User: The target is an Immunity protein 63 domain-containing protein from the Rhizobium/Agrobacterium group.

Target sequence: MDAIDTLHDYILALWAGAADTPFPPIPRSARGDGTVYVEWRRGSYWLICEERGEEYWRREATDMDDAAFQLMSIVAGEVVRDRELAVREKADRRSTGSDDYSRWNWMYQEIELMSAIKESYGARTRANYAQVLTRSPLSKDEIDAARYPIPSTLI

Starting minibinder: KKEDSQFYMNILYNMYEALLEGEVNKGSVKPFVERVRKTFKDDDEDGEILDLADFILDWLEEN

Here is the predicted structure of the unmutated complex.
């Protein structure tokens, strides 16, 4: 059992208790399309993003739990953004006011999903999005379209 | 296509999170983000990709 299989087993145990969508296999080599893949090198997990032969970034995880967090954050983000897109498509069909976009709607859901996996993951996700929103604050339209409470510290 | 735009939005969010956690290869990331922005510039539905691309480009200019 290699280190990436060990990481995948670790993720599956945590993910299955919190999410309805199965966690995908961990890519072990570049797909060339920007999909993140994982290498085990010199005792560390590395997350690597590459498209068309160009490496956009690579990041050494501090340990297995950090690698697991980062991979689950990627997948959780995809899940909650897909959910939010589906909600908005239904609203568009039923409403003349179809510009109800807010980043907070999927950010909130991702924080909740990551918290359900592990409390420390939820806290880390919240801190990361607080940093994003400090640099790129929610617009008035995004605040008005939010369907979940926005903490006053993020406005 | 919505599947294509969602795929690229997810890549853009992973890049933005990588910027928060460390560094990206600016020389390759900037042209990629500009290409995605151009590809979806005529998409009237949301502007989500365009807004995220602009946030990343602004971050790269400032840092």
């Amino acid at each position: 059992m290699d280190a990436i299989d060990t990481l995948h087993d670790y993720i599956l145990a945590l993910w299955a208790g919190a999410a309805d969508t199965p966690f995908p296999p961990i890519p072990r080599s570049a797909r060339g399309d920007g999909t993140v893949y994982v290498e085990w090198r010199r005792g560390s997990y590395w997350l690597i993003c590459e498209e068309r032969g160009e490496e956009y970034w690579r990041r050494e995880a501090t340990d297995m739990d950090d690698a697991a967090f980062q991979l689950m954050s990627i997948v959780a983000g995809e899940v909650v953004r897909d959910r939010e897109l589906a909600v908005r498509e239904k609203a568009d069909r039923r409403s003349t006011g179809s510009d109800d976009y807010s980043r907070w709607n999927w950010m909130y859901q991702e924080i909740e999903l990551m918290s359900a996996i592990k409390e420390s993951y939820g806290a880390r996700t919240r801190a990361n999005y607080a940093q994003v929103l400090t640099r790129s604050p929610l617009s008035k339209d995004e605040i008005d379209a939010a369907r979940y409470p926005i903490p006053s510290t993020l406005i | 296509k919505k599947e294509d735009s969602q795929f690229y939005m997810n890549i853009l969010y992973n890049m933005y999170e990588a910027l928060l956690e460390g560094e990206v290869n600016k020389g390759s990331v900037k042209p990629f983000v500009e290409r995605v922005r151009k590809t979806f510039k005529d998409d009237d539905e949301d502007g989500e990709i365009l807004d995220l691309a602009d946030f990343i480009l602004d971050w790269l200019e400032e840092n």

All structures here, and all gains, losses and ties in binding, are computed rather than measured.

The first design gives the binder arginine in place of Ile11 and leucine in place of Asn14. Is that a stronger binder, a weaker binder, or no change?

Expert: A weaker binder, by prediction. Both positions in helix 1 keep their partners, target Gly34 and Ile74 respectively. Elsewhere, the binder loses a hydrogen bond to the target's Glu55 backbone and a salt bridge to its Arg135. The new side chains may shift the fit, though neither can be blamed alone. The starting sequence remains the working design.

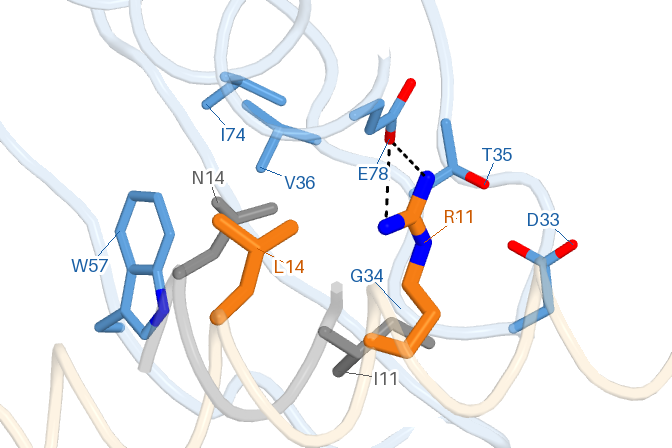
Arginine in place of Ile11 and leucine in place of Asn14, with old side chains gray, new ones orange, and target residues, including Gly34 and Ile74, blue. Only one of the repeated predictions is pictured each time, with dashes for its possible hydrogen bonds; the description keeps to bonds found in a majority of the models.

User: Compare the working design with one carrying arginine in place of Pro31 and glutamate in place of Asp51. Which binds more tightly?

Expert: The working design, by a wide predicted margin. The variant cannot be placed reliably on the target. Neither original residue, in helices 2 and 3, touches the target consistently, so the contacts don't explain the drop.

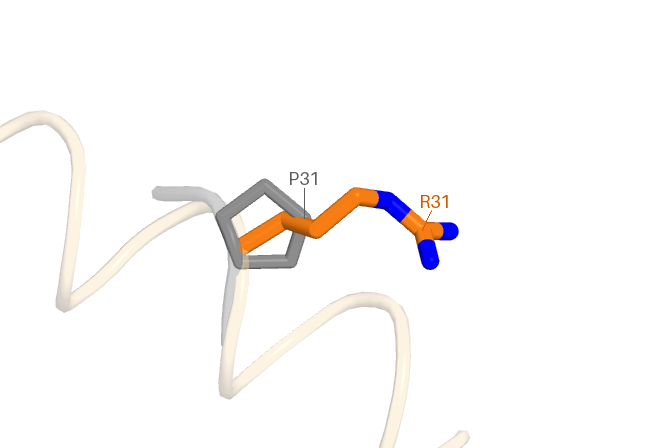
Arginine in place of Pro31, overlaid on the working design's pose, with no target residue near enough to draw.

User: Take glutamate in place of Met15 and glutamine in place of Phe55. Stronger or weaker?

Expert: Much weaker in the prediction, with no dependable bound structure. Binder Met15 rests against target Tyr56, and binder Phe55 against target Ser136. Making both hydrophobic side chains polar may undermine that packing.

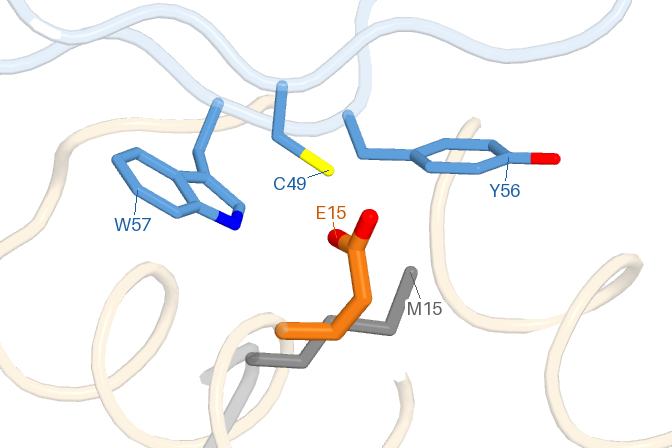
Glutamate in place of Met15, overlaid on the earlier pose near target Cys49, Tyr56 and Trp57.

User: Would leucine in place of Asn10, aspartate in place of Glu21 and glutamine in place of Arg35 mature affinity?

Expert: No, predicted affinity erodes sharply, and the binder's placement becomes uncertain. The original residues make, in order, a hydrogen bond to target Arg81 and salt bridges to target Arg124 and Glu51. Leucine's side chain cannot hydrogen-bond, aspartate has less reach and glutamine is uncharged, so all three links may suffer.

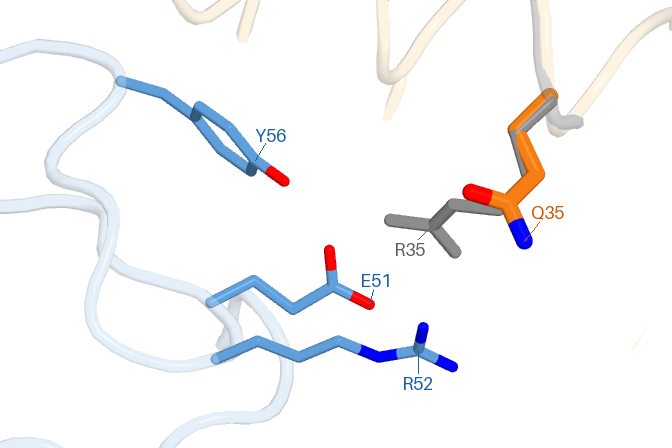
Glutamine in place of Arg35, overlaid on the earlier pose near target Glu51, Arg52 and Tyr56.

User: With threonine in place of both Leu20 and Glu21, and leucine in place of Phe32, does the binder hold on any differently?

Expert: Yes, it is expected to lose much of its hold, and no convincing complex emerges. In the working design, Leu20 meets target Gln131, Glu21 pairs with target Arg124, and Phe32 lies against target Glu51 and Tyr56. Smaller side chains and a missing charge plausibly cost those contacts.

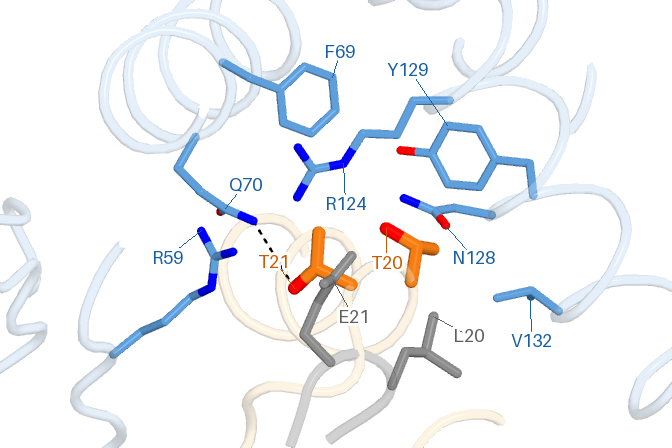
Threonine in place of Leu20 and Glu21, near target Arg59, Arg124, Asn128 and Val132.

User: Sort histidine in place of Phe7 with isoleucine in place of Met15: stronger, weaker or unchanged?

Expert: Stronger, as modelled, making this the working design. Binder His7 keeps the contact with target Asp33 and adds a hydrogen bond to target Glu51, suggesting that a polar ring suits this acidic patch. Binder Ile15 preserves the hydrophobic contact with target Tyr56. Other contacts come and go, and the credit belongs to the pair.

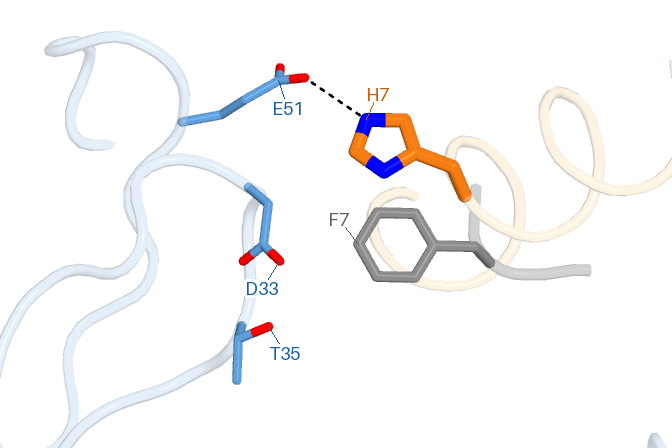
Histidine in place of Phe7, beside target Asp33, Thr35 and Glu51.

User: Which binds more tightly, the working design or one with glutamine in place of Glu17 and proline in place of Ser28?

Expert: The variant is predicted to, and both mutations carry forward. Binder Gln17 still hydrogen-bonds to target Ser73 but no longer puts a negative charge near target Glu110, probably easing repulsion. Binder Pro28, early in helix 2 where proline is often tolerated, gives up serine's hydrogen bond but packs against target Glu54 as well as Tyr56. Either mutation could be responsible.

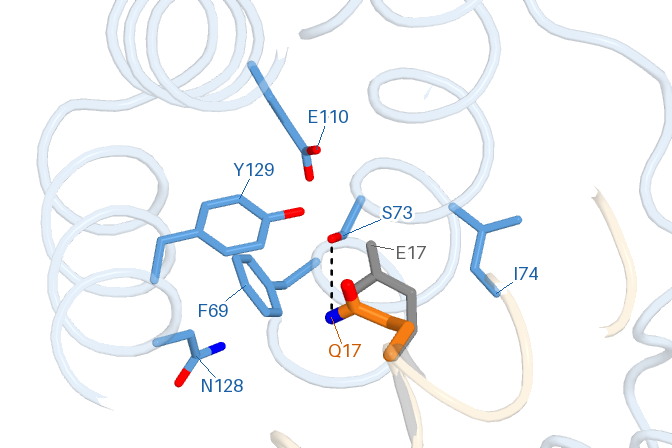
Glutamine in place of Glu17, near target Ser73, Glu110 and Tyr129.

User: Which word fits arginine in place of Gln6 with tyrosine in place of Phe32: stronger or weaker?

Expert: Weaker, and the computed loss is large. Binder Arg6 turns a glancing contact with target Asp82 into a salt bridge, and binder Tyr32 still meets target Tyr56. However, binder Glu48 loses its bridge to target Arg88. The added hydroxyl might fit poorly, but the contacts don't account for so steep a fall.

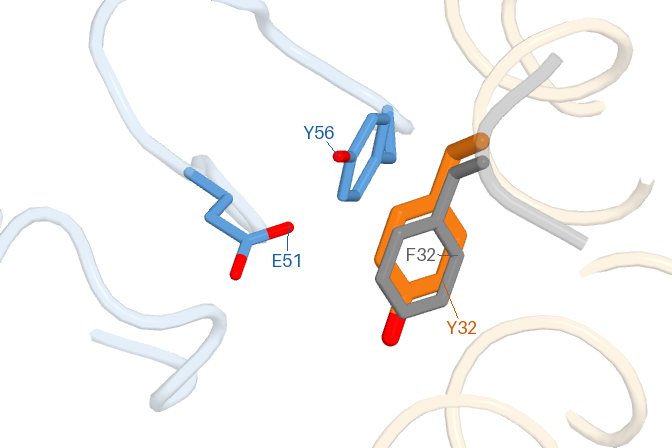
Tyrosine in place of Phe32, beside target Glu51 and Tyr56.

User: Do leucine in place of Tyr16, arginine in place of Pro31 and aspartate in place of Trp59 count as affinity-maturing?

Expert: Yes, predicted affinity rises, and all three join the working design. Binder Leu16 loses touch with target Tyr129 but stays against target Val132. Binder Arg31 forms a new salt bridge to target Glu54, while binder Asp59 forms one to target Arg135, which tryptophan only leaned on. Complementary charges may drive the gain. Arg31 fared badly earlier alongside a different mutation, so context appears to matter.

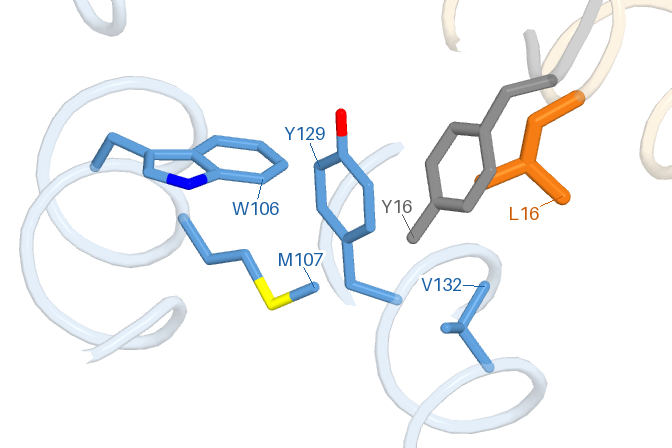
Leucine in place of Tyr16, near target Trp106, Tyr129 and Val132.

User: Does the grip change with alanine in place of Val24 and lysine in place of Gly47?

Expert: Not really; predicted binding is about the same, so the working design stands. Both are binder loop positions. Alanine only grazes target Trp57, where valine packed, and position 47 has no lasting target contact either way. Valine's packing seems dispensable.

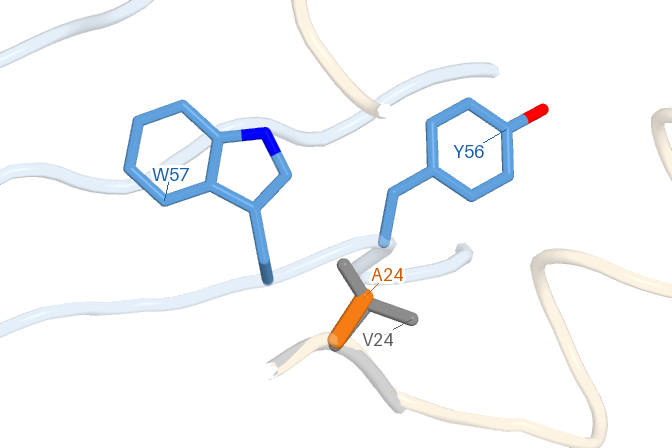
Alanine in place of Val24, beside target Tyr56 and Trp57.

User: Where does alanine in place of Val24 with glutamate in place of Asp51 fall: stronger, weaker or no change?

Expert: No appreciable change is predicted, and neither mutation is kept. Alanine again loosens the contact with target Trp57, while binder Glu51, like the aspartate, finds no steady partner.

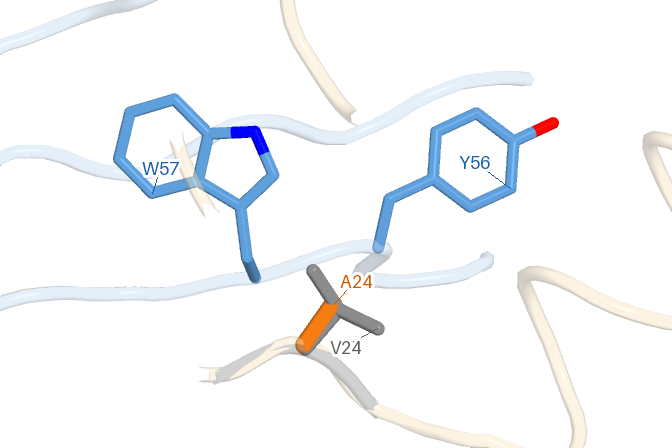
Alanine in place of Val24 in this design, with target Tyr56 and Trp57.

User: Set tyrosine in place of Asn10, arginine in place of Asn25 and alanine in place of Val29 against the working design. Which binds more tightly?

Expert: The working design is predicted to, by far. Binder Tyr10 packs more widely but forfeits the hydrogen bond to target Arg81. In the binder's loop, Arg25 keeps the backbone pairing with target Tyr56 and trades hydrogen bonds to target Glu55 for a salt bridge. Binder Ala29 scarcely reaches target Tyr56, which valine pressed against. The losses apparently outweigh the additions.

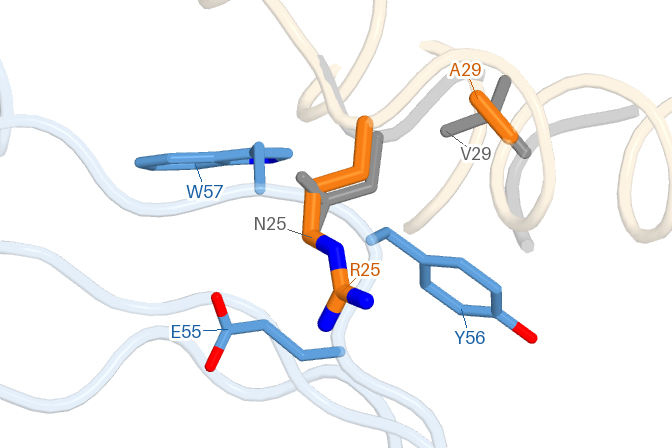
Arginine in place of Asn25 and alanine in place of Val29, near target Glu55, Tyr56 and Trp57.

User: Consider tyrosine in place of Leu16, glutamate in place of Asp51 and arginine in place of Phe55. Stronger or weaker?

Expert: Neither; modelled binding is about equal, and the working design stays. Binder Tyr16 touches target Val132 as leucine does, and binder Glu51 gains a hydrogen bond to target Ser136. Binder Arg55 hydrogen-bonds to the backbone of target Arg135, but brings like charges together and gives up packing against target Val132 and Ser136. These effects may cancel.

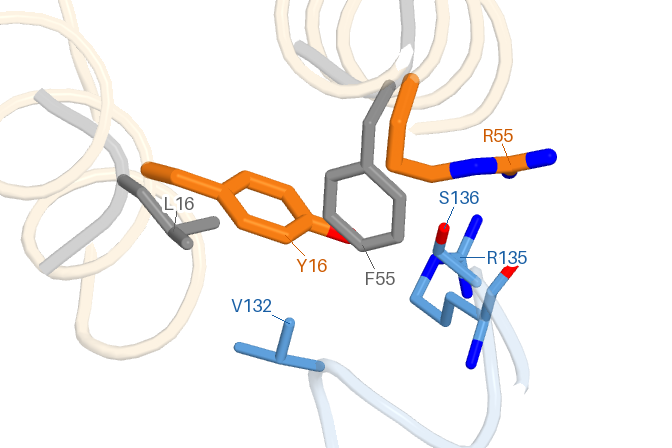
Arginine in place of Phe55 and tyrosine in place of Leu16, near target Val132, Arg135 and Ser136.

User: Would just glutamate in place of Asp51 and arginine in place of Phe55 mature affinity?

Expert: No, computed affinity stays flat, so neither carries forward. Binder Arg55 makes the same trade at target Arg135, and binder Glu51 merely brushes target Ser136. Alongside the previous design, this suggests that leucine and tyrosine serve similarly at binder position 16.

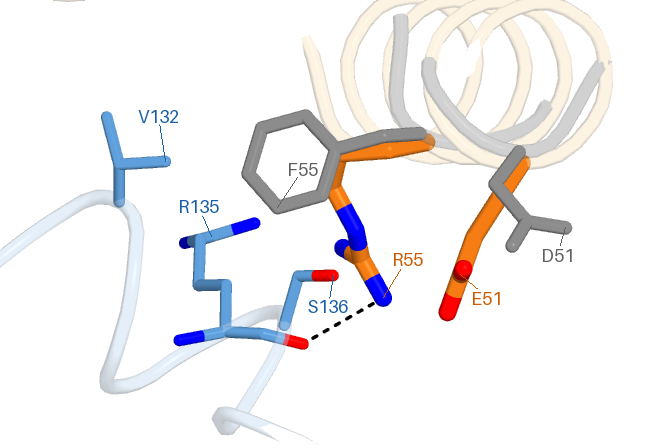
Arginine in place of Phe55 and glutamate in place of Asp51, near target Val132, Arg135 and Ser136.

User: With tyrosine in place of Leu16 and arginine in place of Phe55, does the binder hold on differently?

Expert: Not really; the expected hold is much as before, and the working design is unchanged. Binder Tyr16 keeps the contact with target Val132, and Arg55 repeats its compromise. Including or omitting the mutation at binder position 51 therefore seems to matter little here.

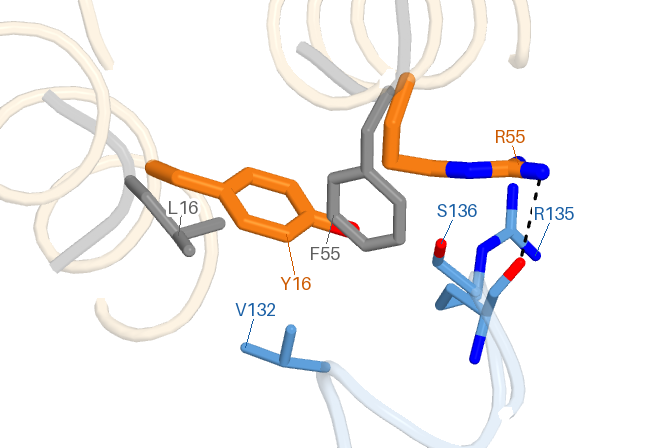
Tyrosine in place of Leu16 and arginine in place of Phe55, with target Val132, Arg135 and Ser136.

User: Classify isoleucine in place of both Tyr13 and Leu20: stronger, weaker or no change?

Expert: Essentially no change in the prediction, so neither is adopted. Binder Ile13 still sits against target Arg81 and Trp106, suggesting that a ring is optional there. Binder Ile20 retains target Asn128 and Val132 while letting go of Gln131. New packing by binder Met9 may offset hydrogen bonds lost elsewhere.

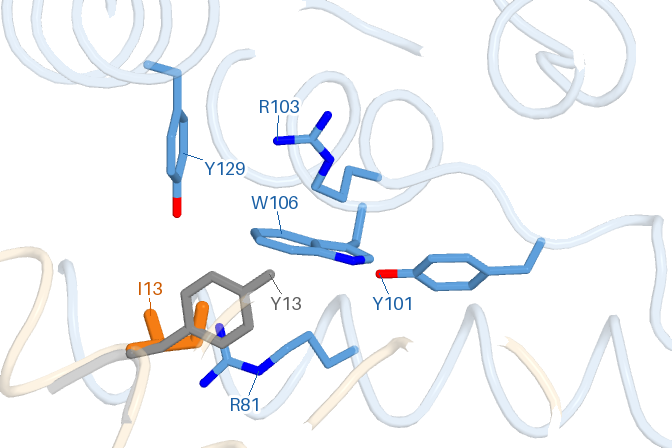
Isoleucine in place of Tyr13, near target Arg81, Tyr101 and Trp106.

User: Which design is best overall, and what does this target want from a binder?

Expert: The best carries His7, Ile15, Leu16, Gln17, Pro28, Arg31 and Asp59, and is predicted to bind far better than the starting design.

Its sequence: KKEDSQHYMNILYNILQALLEGEVNKGPVKRFVERVRKTFKDDDEDGEILDLADFILDDLEEN

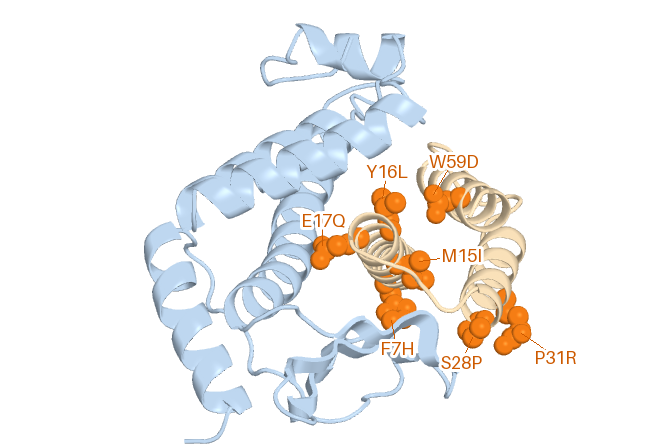
The whole final complex, with the target pale blue, the binder pale orange and the mutated side chains as orange spheres.

The predictions favor hydrophobic packing bordered by well-matched polar groups. Binder Ile11, Ile15, Pro28, Val29 and Phe32 surround target Tyr56, while binder Leu16, Leu20 and Phe55 cover target Val132. Binder Asn10 and Asn25 hydrogen-bond to target Arg81 and Glu55 respectively, and binder Glu21 and Arg35 pair with target Arg124 and Glu51.

The improved designs add a polar ring at binder position 7, a neutral amide at 17 near target Glu110, a positive charge at 31 facing target Glu54, and a negative one at 59 facing target Arg135. Each arrives with other mutations, so its individual benefit is an inference. In the best design, positions 13, 16, 20, 24, 47, 51 and 55 tolerate the substitutions tried on it.

The predictions disfavor combinations that shrink or add polarity to the hydrophobic side chains around target Tyr56, or that replace binder Asn10 or Glu21. A new salt bridge does not necessarily make up for such changes.